Designing a minibinder against a Planctomycetes carboxypeptidase regulatory-like domain

The chemical problem at this site was to cover exposed aromatic and aliphatic side chains while satisfying the charges and loop backbone scattered among them. The target was the carboxypeptidase regulatory-like domain-containing protein from Planctomycetes bacterium Pan216, and the binder had 66 residues. Every structure and binding verdict here came from computation, not experiment.

Target sequence: MKGLARRRVVGLLLLGLALPACGELMQPSTYPVSGTVTYNGDPLREGVITFHPDNGRAAYGRIKNGHIVDVTTFREGDGALPGHHRVVIEASTEDPNDPFNSFSMLPIEYASPGTSGLEAELTSARGNTLSFELTDREQ

Starting binder: QMYYIVILDFKDKDGYPMRASFVRREDGSYVIYLSGDKPDPELLDPNDPRFQKLVEAYIKKVKEKQ

Predicted complex (target, then binder):
């Protein structure tokens, strides 16, 4: 059964036959996400952002020069599922001499959906343009 | 206080994006938070067979950057 589906990929799809596509039925709609991230008032130069929904697959983005880009759930740039998300933001140093000598440039609380305190409500009806203003968590 | 964290982005068997965060806890132990096909990250301890594979994948990516 599993081997039959792999050889049919090329030419036959051009015939326009209405075959049920389980992948399409199992892939919910996603919506674009953009926004900005600052740390102590300065654009976060480089980092990663994760959107953890209440249900379904998480979305993964990058932060470049303070901008949230390439938010992806299934296919590059397709955005995130709608609804409530707990948000995680991470940025770390890199040491080419020791691949595990890497430290968070942010308070570690931002690296967990349970402690970050960051949330987003994503919708299909409006542009999902977000703003996250990160700070040091101790004074 | 400096907190250890390493981030690895990769793709699962279906080509969908995944993210692994390698974290050192206060007691010195290492865990991986694996984000992928579920809403919440999955916690992997060193006994999980995926743990060592993810460590090796990270090391390979760091070496490819050099």
């Amino acid at each position: 059964m599993k081997g039959l589906a792999r050889r049919r990929v090329v030419g036959l799809l051009l015939l326009g036959l209405a075959l049920p596509a389980c992948g399409e039925l199992m892939q919910p709609s996603t919506y674009p996400v953009s926004g900005t991230v600052t740390y102590n008032g300065d654009p976060l130069r480089e980092g990663v952002i994760t959107f953890h929904p209440d249900n379904g697959r998480a979305a993964y983005g990058r932060i470049k020069n303070g901008h949230i880009v390439d938010v992806t759930t299934f296919r590059e740039g397709d955005g995130a599922l709608p609804g409530h998300h707990r948000v995680v933001i991470e940025a770390s140093t890199e040491d080419p001499n020791d691949p595990f000598n890497s430290f968070s440039m942010l308070p570690i609380e931002y690296a967990s959906p349970g402690t970050s305190g960051l949330e987003a409500e994503l919708t299909s009806a409006r542009g999902n343009t977000l703003s996250f203003e990160l700070t040091d968590r101790e004074q | 206080q400096m907190y250890y964290i390493v981030i690895l982005d990769f793709k699962d068997k279906d080509g969908y994006p995944m993210r692994a965060s390698f974290v050192r806890r206060e007691d010195g132990s290492y865990v991986i938070y694996l984000s992928g096909d579920k809403p919440d990250p999955e916690l992997l301890d060193p006994n999980d067979p995926r743990f060592q594979k993810l460590v090796e994948a990270y090391i390979k990516k760091v070496k490819e950057k050099q």

Each candidate was compared with the parent, the best design up to that point. Mutated residues always belong to the binder, and their contact partners to the target.

The first candidate changed lysine 11 to proline, proline 39 to tyrosine and lysine 65 to tyrosine. Lys11 had grazed target Glu76, Pro39 had hydrogen-bonded to His52 through its backbone and rested on Asp54 through Gly56, and Lys65 had paired with Glu94. The set was predicted to be strongly deleterious, with no reliable docking. Proline may have disrupted the strand, or tyrosine crowded the target loop.

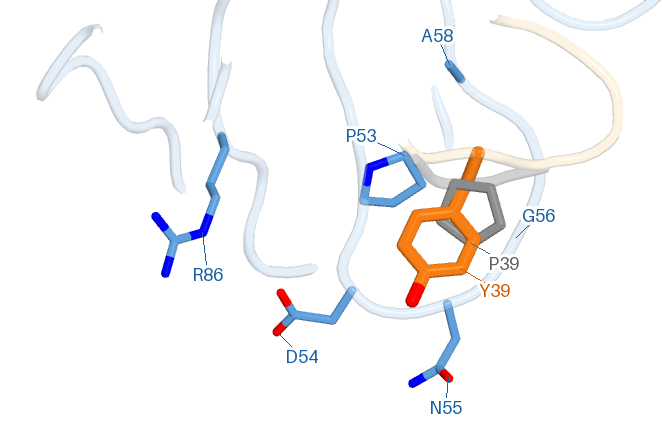
Proline 39 to tyrosine near target Asp54, Asn55 and Gly56, with the old side chain gray, the new one orange and target residues blue. Only one of the repeated predictions is pictured each time, with dashes for its possible hydrogen bonds; the description keeps to bonds found in a majority of the models.

Next came valine 6 to glutamine, isoleucine 7 to phenylalanine and tyrosine 16 to glutamate. Val6 had brushed target Pro99 and Ser102, Ile7 had contacted Val48 and Glu90, and Tyr16 had lain against Arg57 and Phe74. This candidate ranked worse. Gln6 hydrogen-bonded to Thr93 and Ser102, Phe7 kept only Val48, and Glu16 paired with Arg57, but binder Asp12 lost its own bridge to that arginine. The new polar contacts apparently did not repay the losses.

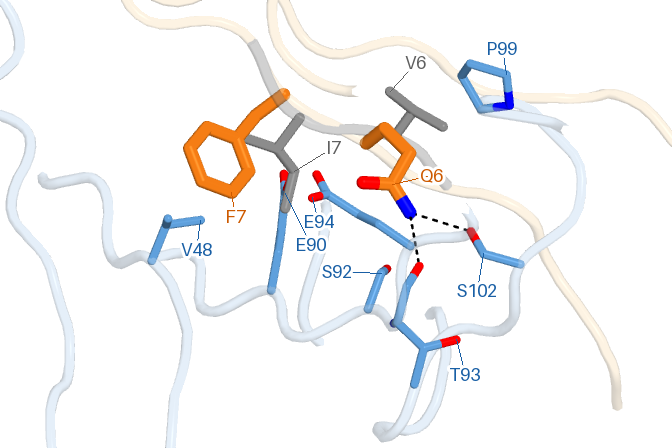
Valine 6 to glutamine and isoleucine 7 to phenylalanine, with target Val48, Glu90, Thr93 and Ser102.

Another candidate combined tyrosine 3 to glutamine, arginine 24 to methionine and glycine 36 to lysine. Tyr3 had shared a backbone hydrogen bond with target Ser104 and covered Ile108, Arg24 had no stable partner, and the Gly36 backbone had bonded to Arg57 and Tyr60. Predicted binding fell sharply, and no convincing complex formed. Losing the ring or putting lysine near Arg57 could each have contributed.

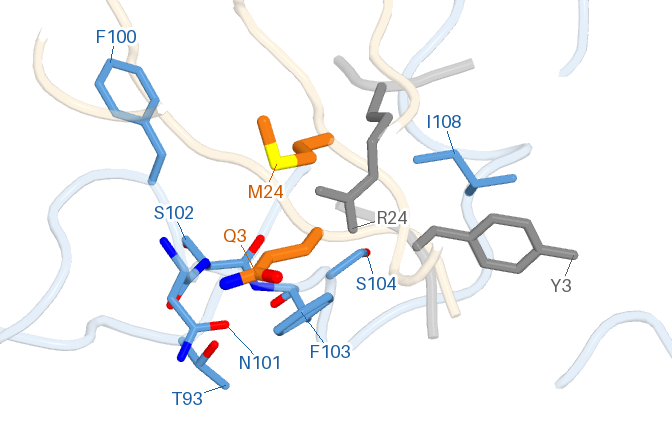
Tyrosine 3 to glutamine and arginine 24 to methionine, overlaid on the parent's pose near target Phe100, Ser104 and Ile108.

Arginine 19 to phenylalanine was tried with phenylalanine 22 to isoleucine and lysine 38 to glutamate. Arg19 had lain across target Val48 and Tyr60, hydrogen-bonding to Thr50 and the backbone of Ile49 and Gly61. Phe22 had only grazed Phe100, and Lys38 had skimmed Gly56 and Ala58. The candidate ranked far worse and could not be placed reliably. Phenylalanine cannot replace arginine's side-chain hydrogen bonds, a plausible cause.

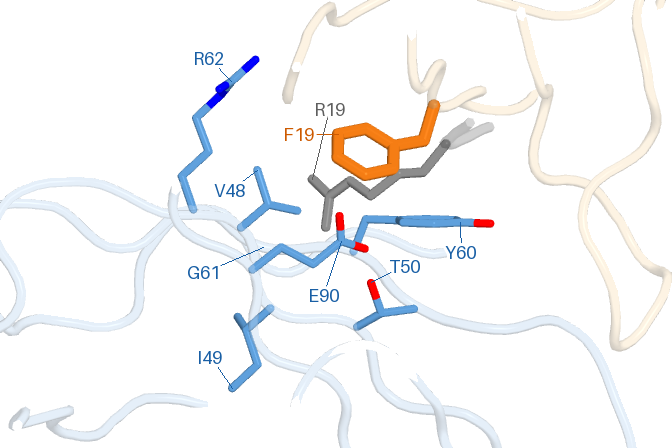
Arginine 19 to phenylalanine amid target Val48, Ile49, Thr50, Tyr60 and Gly61.

Tyrosine 4 to phenylalanine was paired with tyrosine 30 to valine. Tyr4 had touched target Phe100 and Phe103 and hydrogen-bonded to the Phe100 backbone, while Tyr30 had no lasting contact. The pair was predicted to be beneficial and became the parent. Phe4 stayed on Phe100 without the hydrogen bond, Val30 made no stable contact, and binder Ile5 picked up Ser92. The hydroxyl seemed dispensable, though the contacts did not clearly explain the gain.

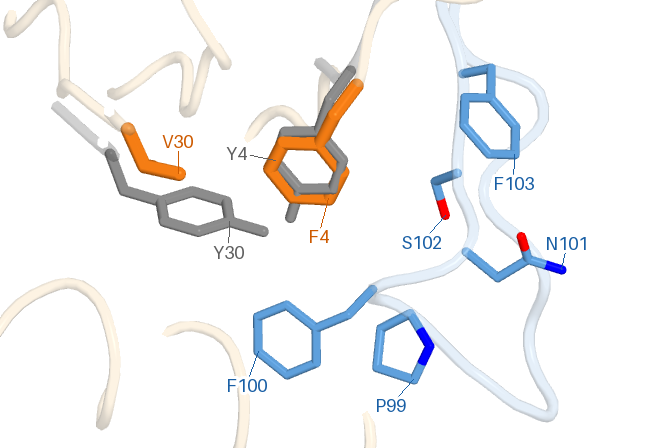
Tyrosine 4 to phenylalanine and tyrosine 30 to valine, beside target Phe100 and Phe103.

Then came isoleucine 7 to valine, serine 35 to isoleucine and isoleucine 59 to lysine. Ile7 had touched target Val48 and Glu90, Ser35 had contacted Tyr60, and Ile59 had no steady partner in this parent. The combination was predicted to boost binding, and all three were kept. Val7 retained Val48, Ile35 settled on Thr50, and Lys59 lay along Pro99 and Phe100. Added nonpolar contact probably helped, since even lysine offers a long hydrocarbon stem.

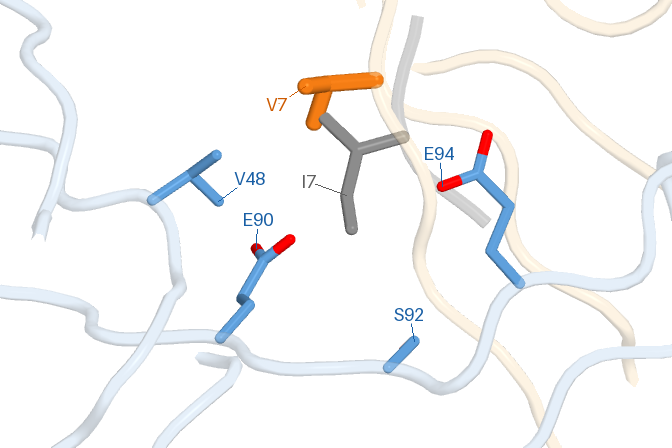
Isoleucine 7 to valine near target Val48 and Glu90.

The next set was tyrosine 3 to histidine, phenylalanine 10 to glutamate and glutamine 66 to asparagine. Tyr3 had contacted target Ser104 and Ile108 and hydrogen-bonded to Ser104 and the backbone of Leu106 and Ile108. Phe10 had brushed Tyr60, and Gln66 had rested on Pro96. It ranked far worse, without a trustworthy pose. Histidine may have been too short to reproduce tyrosine's contacts.

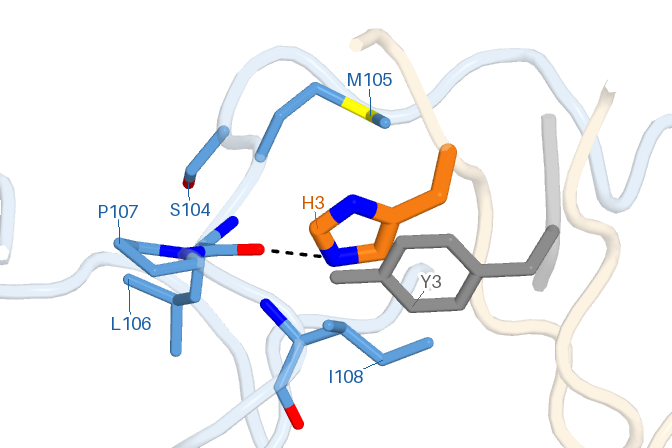
Tyrosine 3 to histidine beside target Ser104, Leu106 and Ile108.

One strand then received tyrosine 16 to phenylalanine, proline 17 to isoleucine and arginine 19 to proline. Tyr16 had touched target Phe74, Pro17 had nestled among Tyr60, Thr72, Thr73 and Phe74, and Arg19 had bonded to Ile49 and Gly61. These were predicted to diminish binding greatly. Phe16 added Arg57 and Arg75, but Ile17 and Pro19 packed only against Tyr60. Vacating the proline's niche and losing arginine's hydrogen bonds probably outweighed that addition.

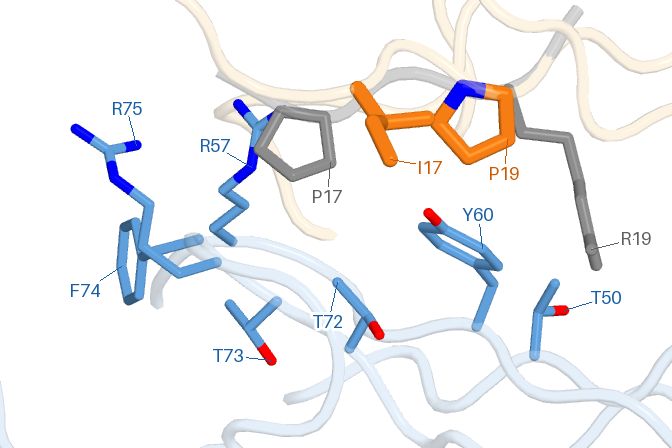
Proline 17 to isoleucine and arginine 19 to proline, with target Tyr60, Thr72, Thr73 and Phe74.

Valine 23 to lysine came with valine 55 to lysine. Val23 had no regular target contact, whereas Val55 had touched Phe100. The pair was predicted to be severely deleterious and gave no dependable complex. A charge beside Phe100 may have been costly, or either lysine may have disturbed the binder's fold.

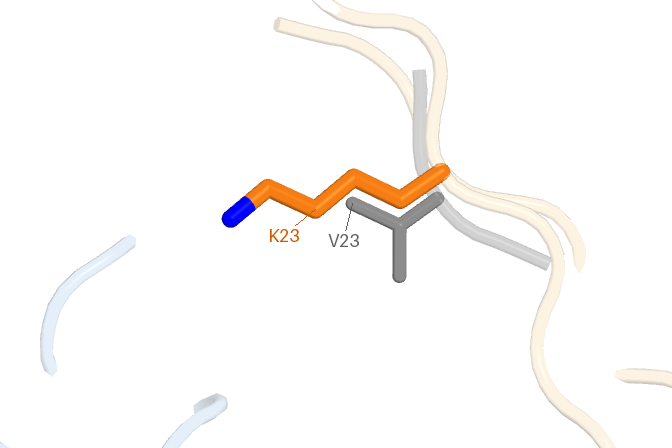
Valine 23 to lysine, with no target residue near enough to draw.

A loop candidate carried glycine 36 to glutamate and lysine 38 to tryptophan. The Gly36 backbone had bonded to target Arg57 and Ala58, and Lys38 had skimmed Gly56 and Ala58. It ranked far worse, with no credible docking. Both charges at position 36 had now appeared in poor candidates, suggesting a need for glycine's small size or flexibility, though neither was tested alone.

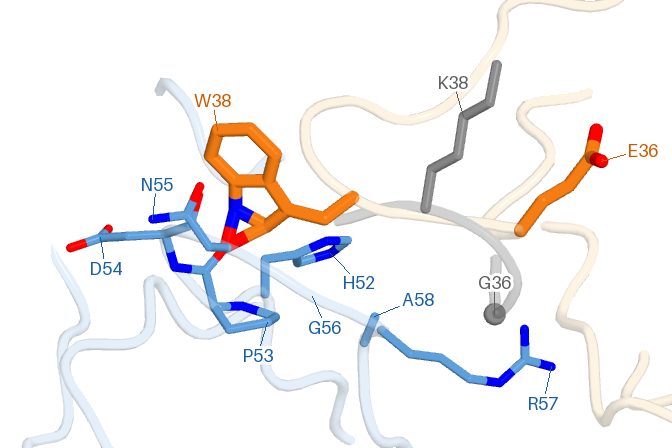
Glycine 36 to glutamate and lysine 38 to tryptophan, near target Gly56, Arg57 and Ala58.

Tyrosine 3 to aspartate was combined with proline 39 to isoleucine. Tyr3 had bound along target Ser104, Leu106 and Ile108, and Pro39 along His52 through Gly56. The predicted effect was heavily deleterious, and the binder found no settled position. Aspartate lacks tyrosine's reach and isoleucine lacks proline's rigidity, so either could have loosened an edge of the interface.

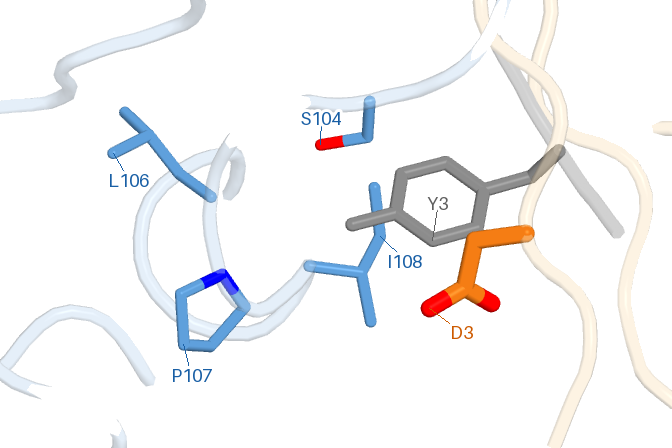
Tyrosine 3 to aspartate near target Ser104, Leu106 and Ile108.

Valine 6 to glutamate accompanied isoleucine 35 to tryptophan. Val6 had touched target Phe100, and Ile35 had touched Thr50. This candidate ranked far worse. Glu6 bridged to Arg62 and Trp35 spread over Thr50, His52 and Tyr60, while binder Phe4 moved from Phe100 and Ser102 toward Val48 and Glu90. The larger side chains may have strained the fit, although the contacts alone did not explain the drop.

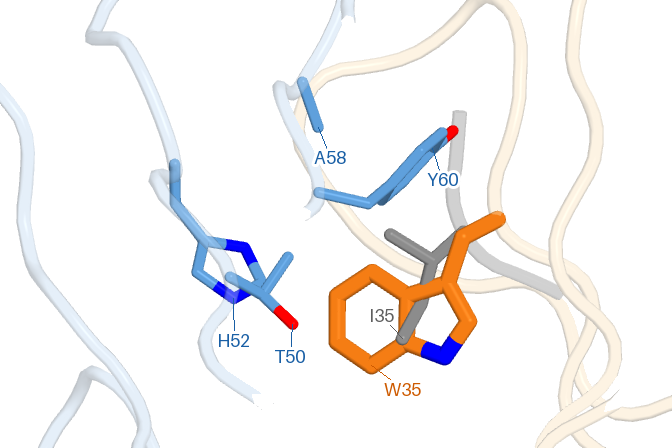
Isoleucine 35 to tryptophan against target Thr50, His52 and Tyr60.

Phenylalanine 4 to leucine, lysine 38 to alanine, lysine 59 to arginine and valine 62 to glutamine were made together. Phe4 had contacted target Phe100, Ser102 and Phe103, Lys38 had grazed Gly56 and Ala58, Lys59 had covered Pro99 and Phe100, and Val62 had met Pro96 and Pro99. Binding was predicted to diminish greatly. Leu4 and Ala38 made only glancing contact, Arg59 held nothing steadily, and Gln62 hydrogen-bonded to Glu94. Uncovering the hydrophobic Phe100 loop was the likely cost.

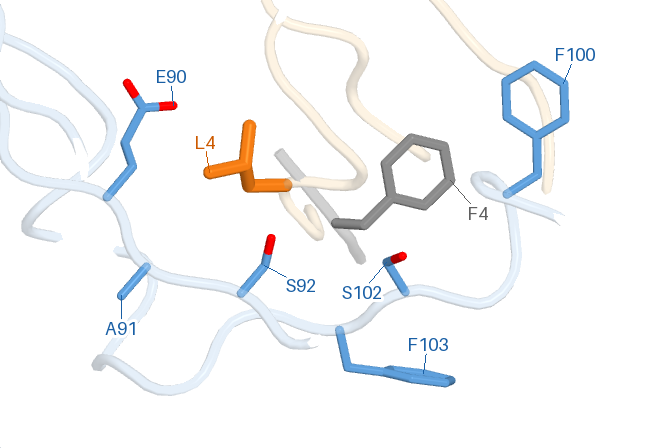
Phenylalanine 4 to leucine near target Phe100, Ser102 and Phe103.

The following candidate had methionine 2 to glutamine, tyrosine 58 to alanine and lysine 59 to asparagine. Met2 had rested on target Phe103, while Tyr58 and Lys59, both in the helix, had covered Pro99 and Phe100. It ranked far worse. Gln2 touched Ile108, Ala58 lost contact, and Asn59 scarcely reached Phe100. The shortened helix side chains probably left that loop poorly covered.

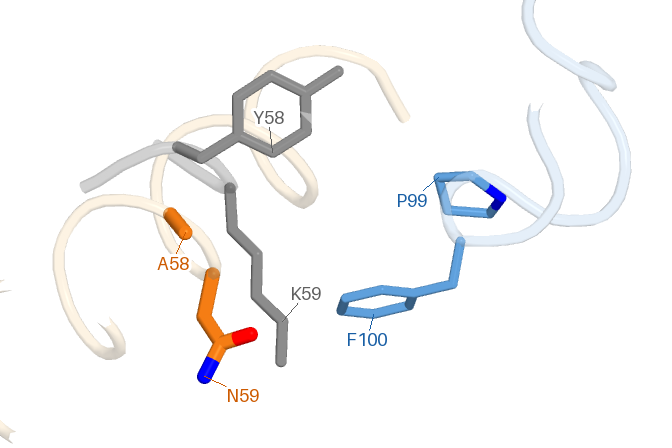
Tyrosine 58 to alanine and lysine 59 to asparagine, facing target Pro99 and Phe100.

Phenylalanine 10 to tyrosine, tyrosine 16 to leucine, glutamate 26 to aspartate and lysine 65 to arginine followed. Phe10 had brushed target Tyr60, Tyr16 had touched Phe74, Glu26 had no steady partner, and Lys65 had paired with Glu94. The set was predicted to be beneficial and became the parent. Tyr10 and Asp26 changed little, Leu16 lay against Arg57, Arg65 kept the salt bridge, and binder Tyr58 gained a hydrogen bond to Glu94. Fuller pairing of that glutamate may have helped.

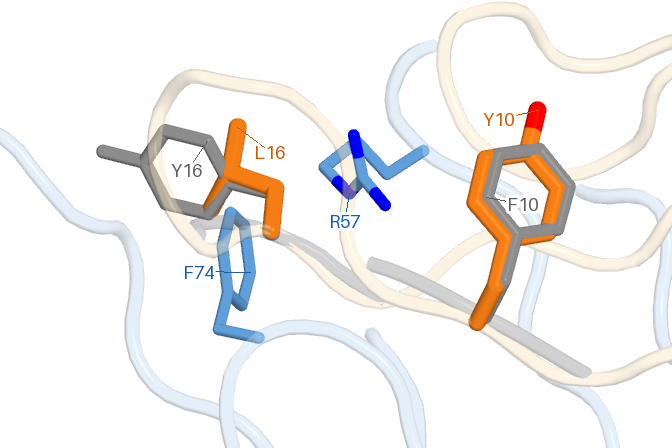
Tyrosine 16 to leucine and phenylalanine 10 to tyrosine, with target Arg57 and Phe74.

Isoleucine 5 to glutamate was tried with arginine 19 to asparagine and aspartate 37 to phenylalanine. Ile5 had contacted target Glu90, Ala111 and Ser92, Arg19 had bonded to Ile49 and Gly61, and Asp37 had paired with Arg57. Predicted binding dropped steeply, leaving no reliable pose. Glu5 would have faced a like charge in Glu90, and asparagine was probably too short to replace arginine.

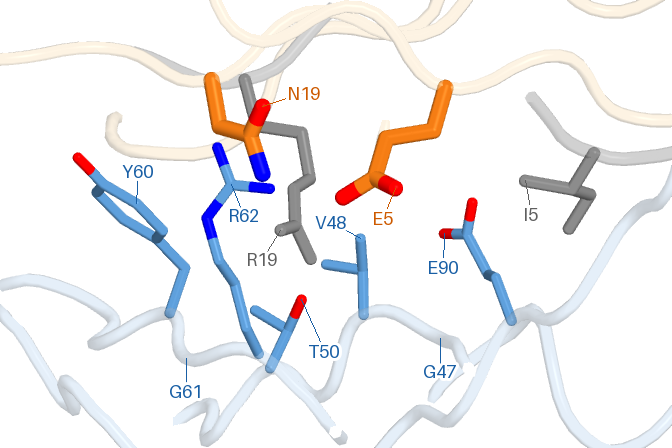
Arginine 19 to asparagine and isoleucine 5 to glutamate, near target Val48, Tyr60, Gly61 and Glu90.

Methionine 2 to glutamate came with valine 6 to glycine and aspartate 37 to alanine. Met2 had touched target Phe103, Val6 had touched Phe100, and Asp37 had bridged to Arg57. The candidate ranked better and was kept. All three new residues made only slight contact. Binder Gln1 reached Ile108, Tyr3 lost its backbone bond to Ser104, and Phe4 left Phe100 for Val48 and Glu90. Glycine may have let the strand settle, but a similar Phe4 shift had accompanied a much worse candidate, so the gain remained unexplained.

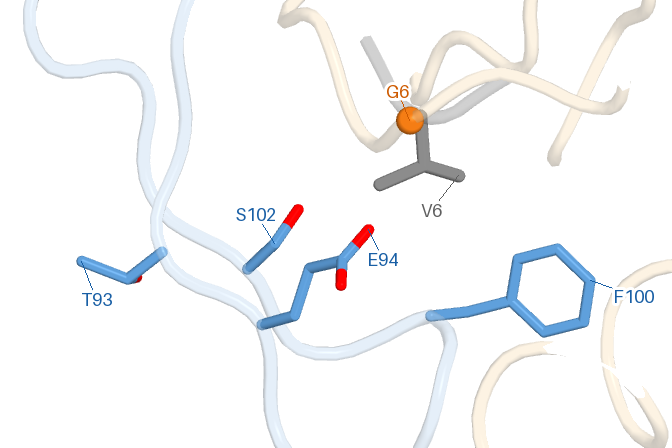
Valine 6 to glycine near target Glu94, Phe100 and Ser102.

That candidate was the best overall, ranking far better than the start, with a confidently predicted interface.

Final binder: QEYFIGVLDYKDKDGLPMRASFVRRDDGSVVIYLIGAKPDPELLDPNDPRFQKLVEAYKKKVKERQ

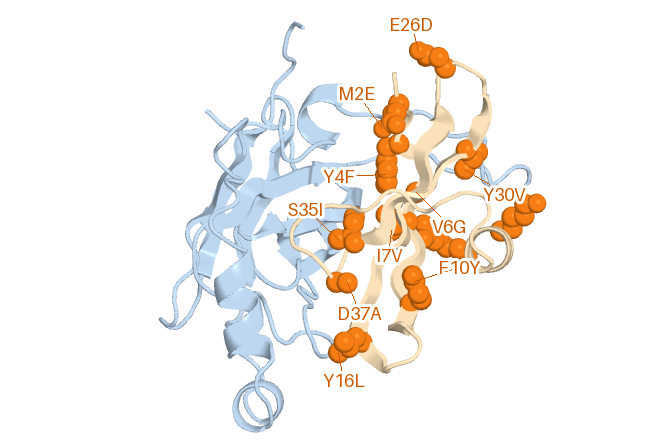
The final complex, with the target pale blue, the binder pale orange and side chains that differ from the start as orange spheres.

Because mutations always came in groups, the lessons for single positions remained inferences. The predictions favored hydrophobic cover for target Pro99 and Phe100, supplied by binder Val55, Tyr58, Lys59 and Val62, with Ile5, Phe22 and Val30 also meeting Phe100. They favored nonpolar side chains over target Val48 and Thr50, from binder Phe4, Val7 and Ile35, and the long Arg19 reaching the target backbone at Ile49 and Gly61. Binder Pro17, Gly36 and Pro39 suited close approaches to the target's loops. Salt bridges joined binder Asp9, Asp40 and Arg65 to target Arg62, Arg86 and Glu94, respectively.

The predictions argued against replacing binder Arg19, Gly36 or those two prolines, shortening the helix side chains facing Phe100, or placing larger polar residues at position 6. Tyr3 also seemed worth keeping, although its target contacts had faded in the final model. Above all, they disfavored giving up close packing for an extra hydrogen bond or salt bridge.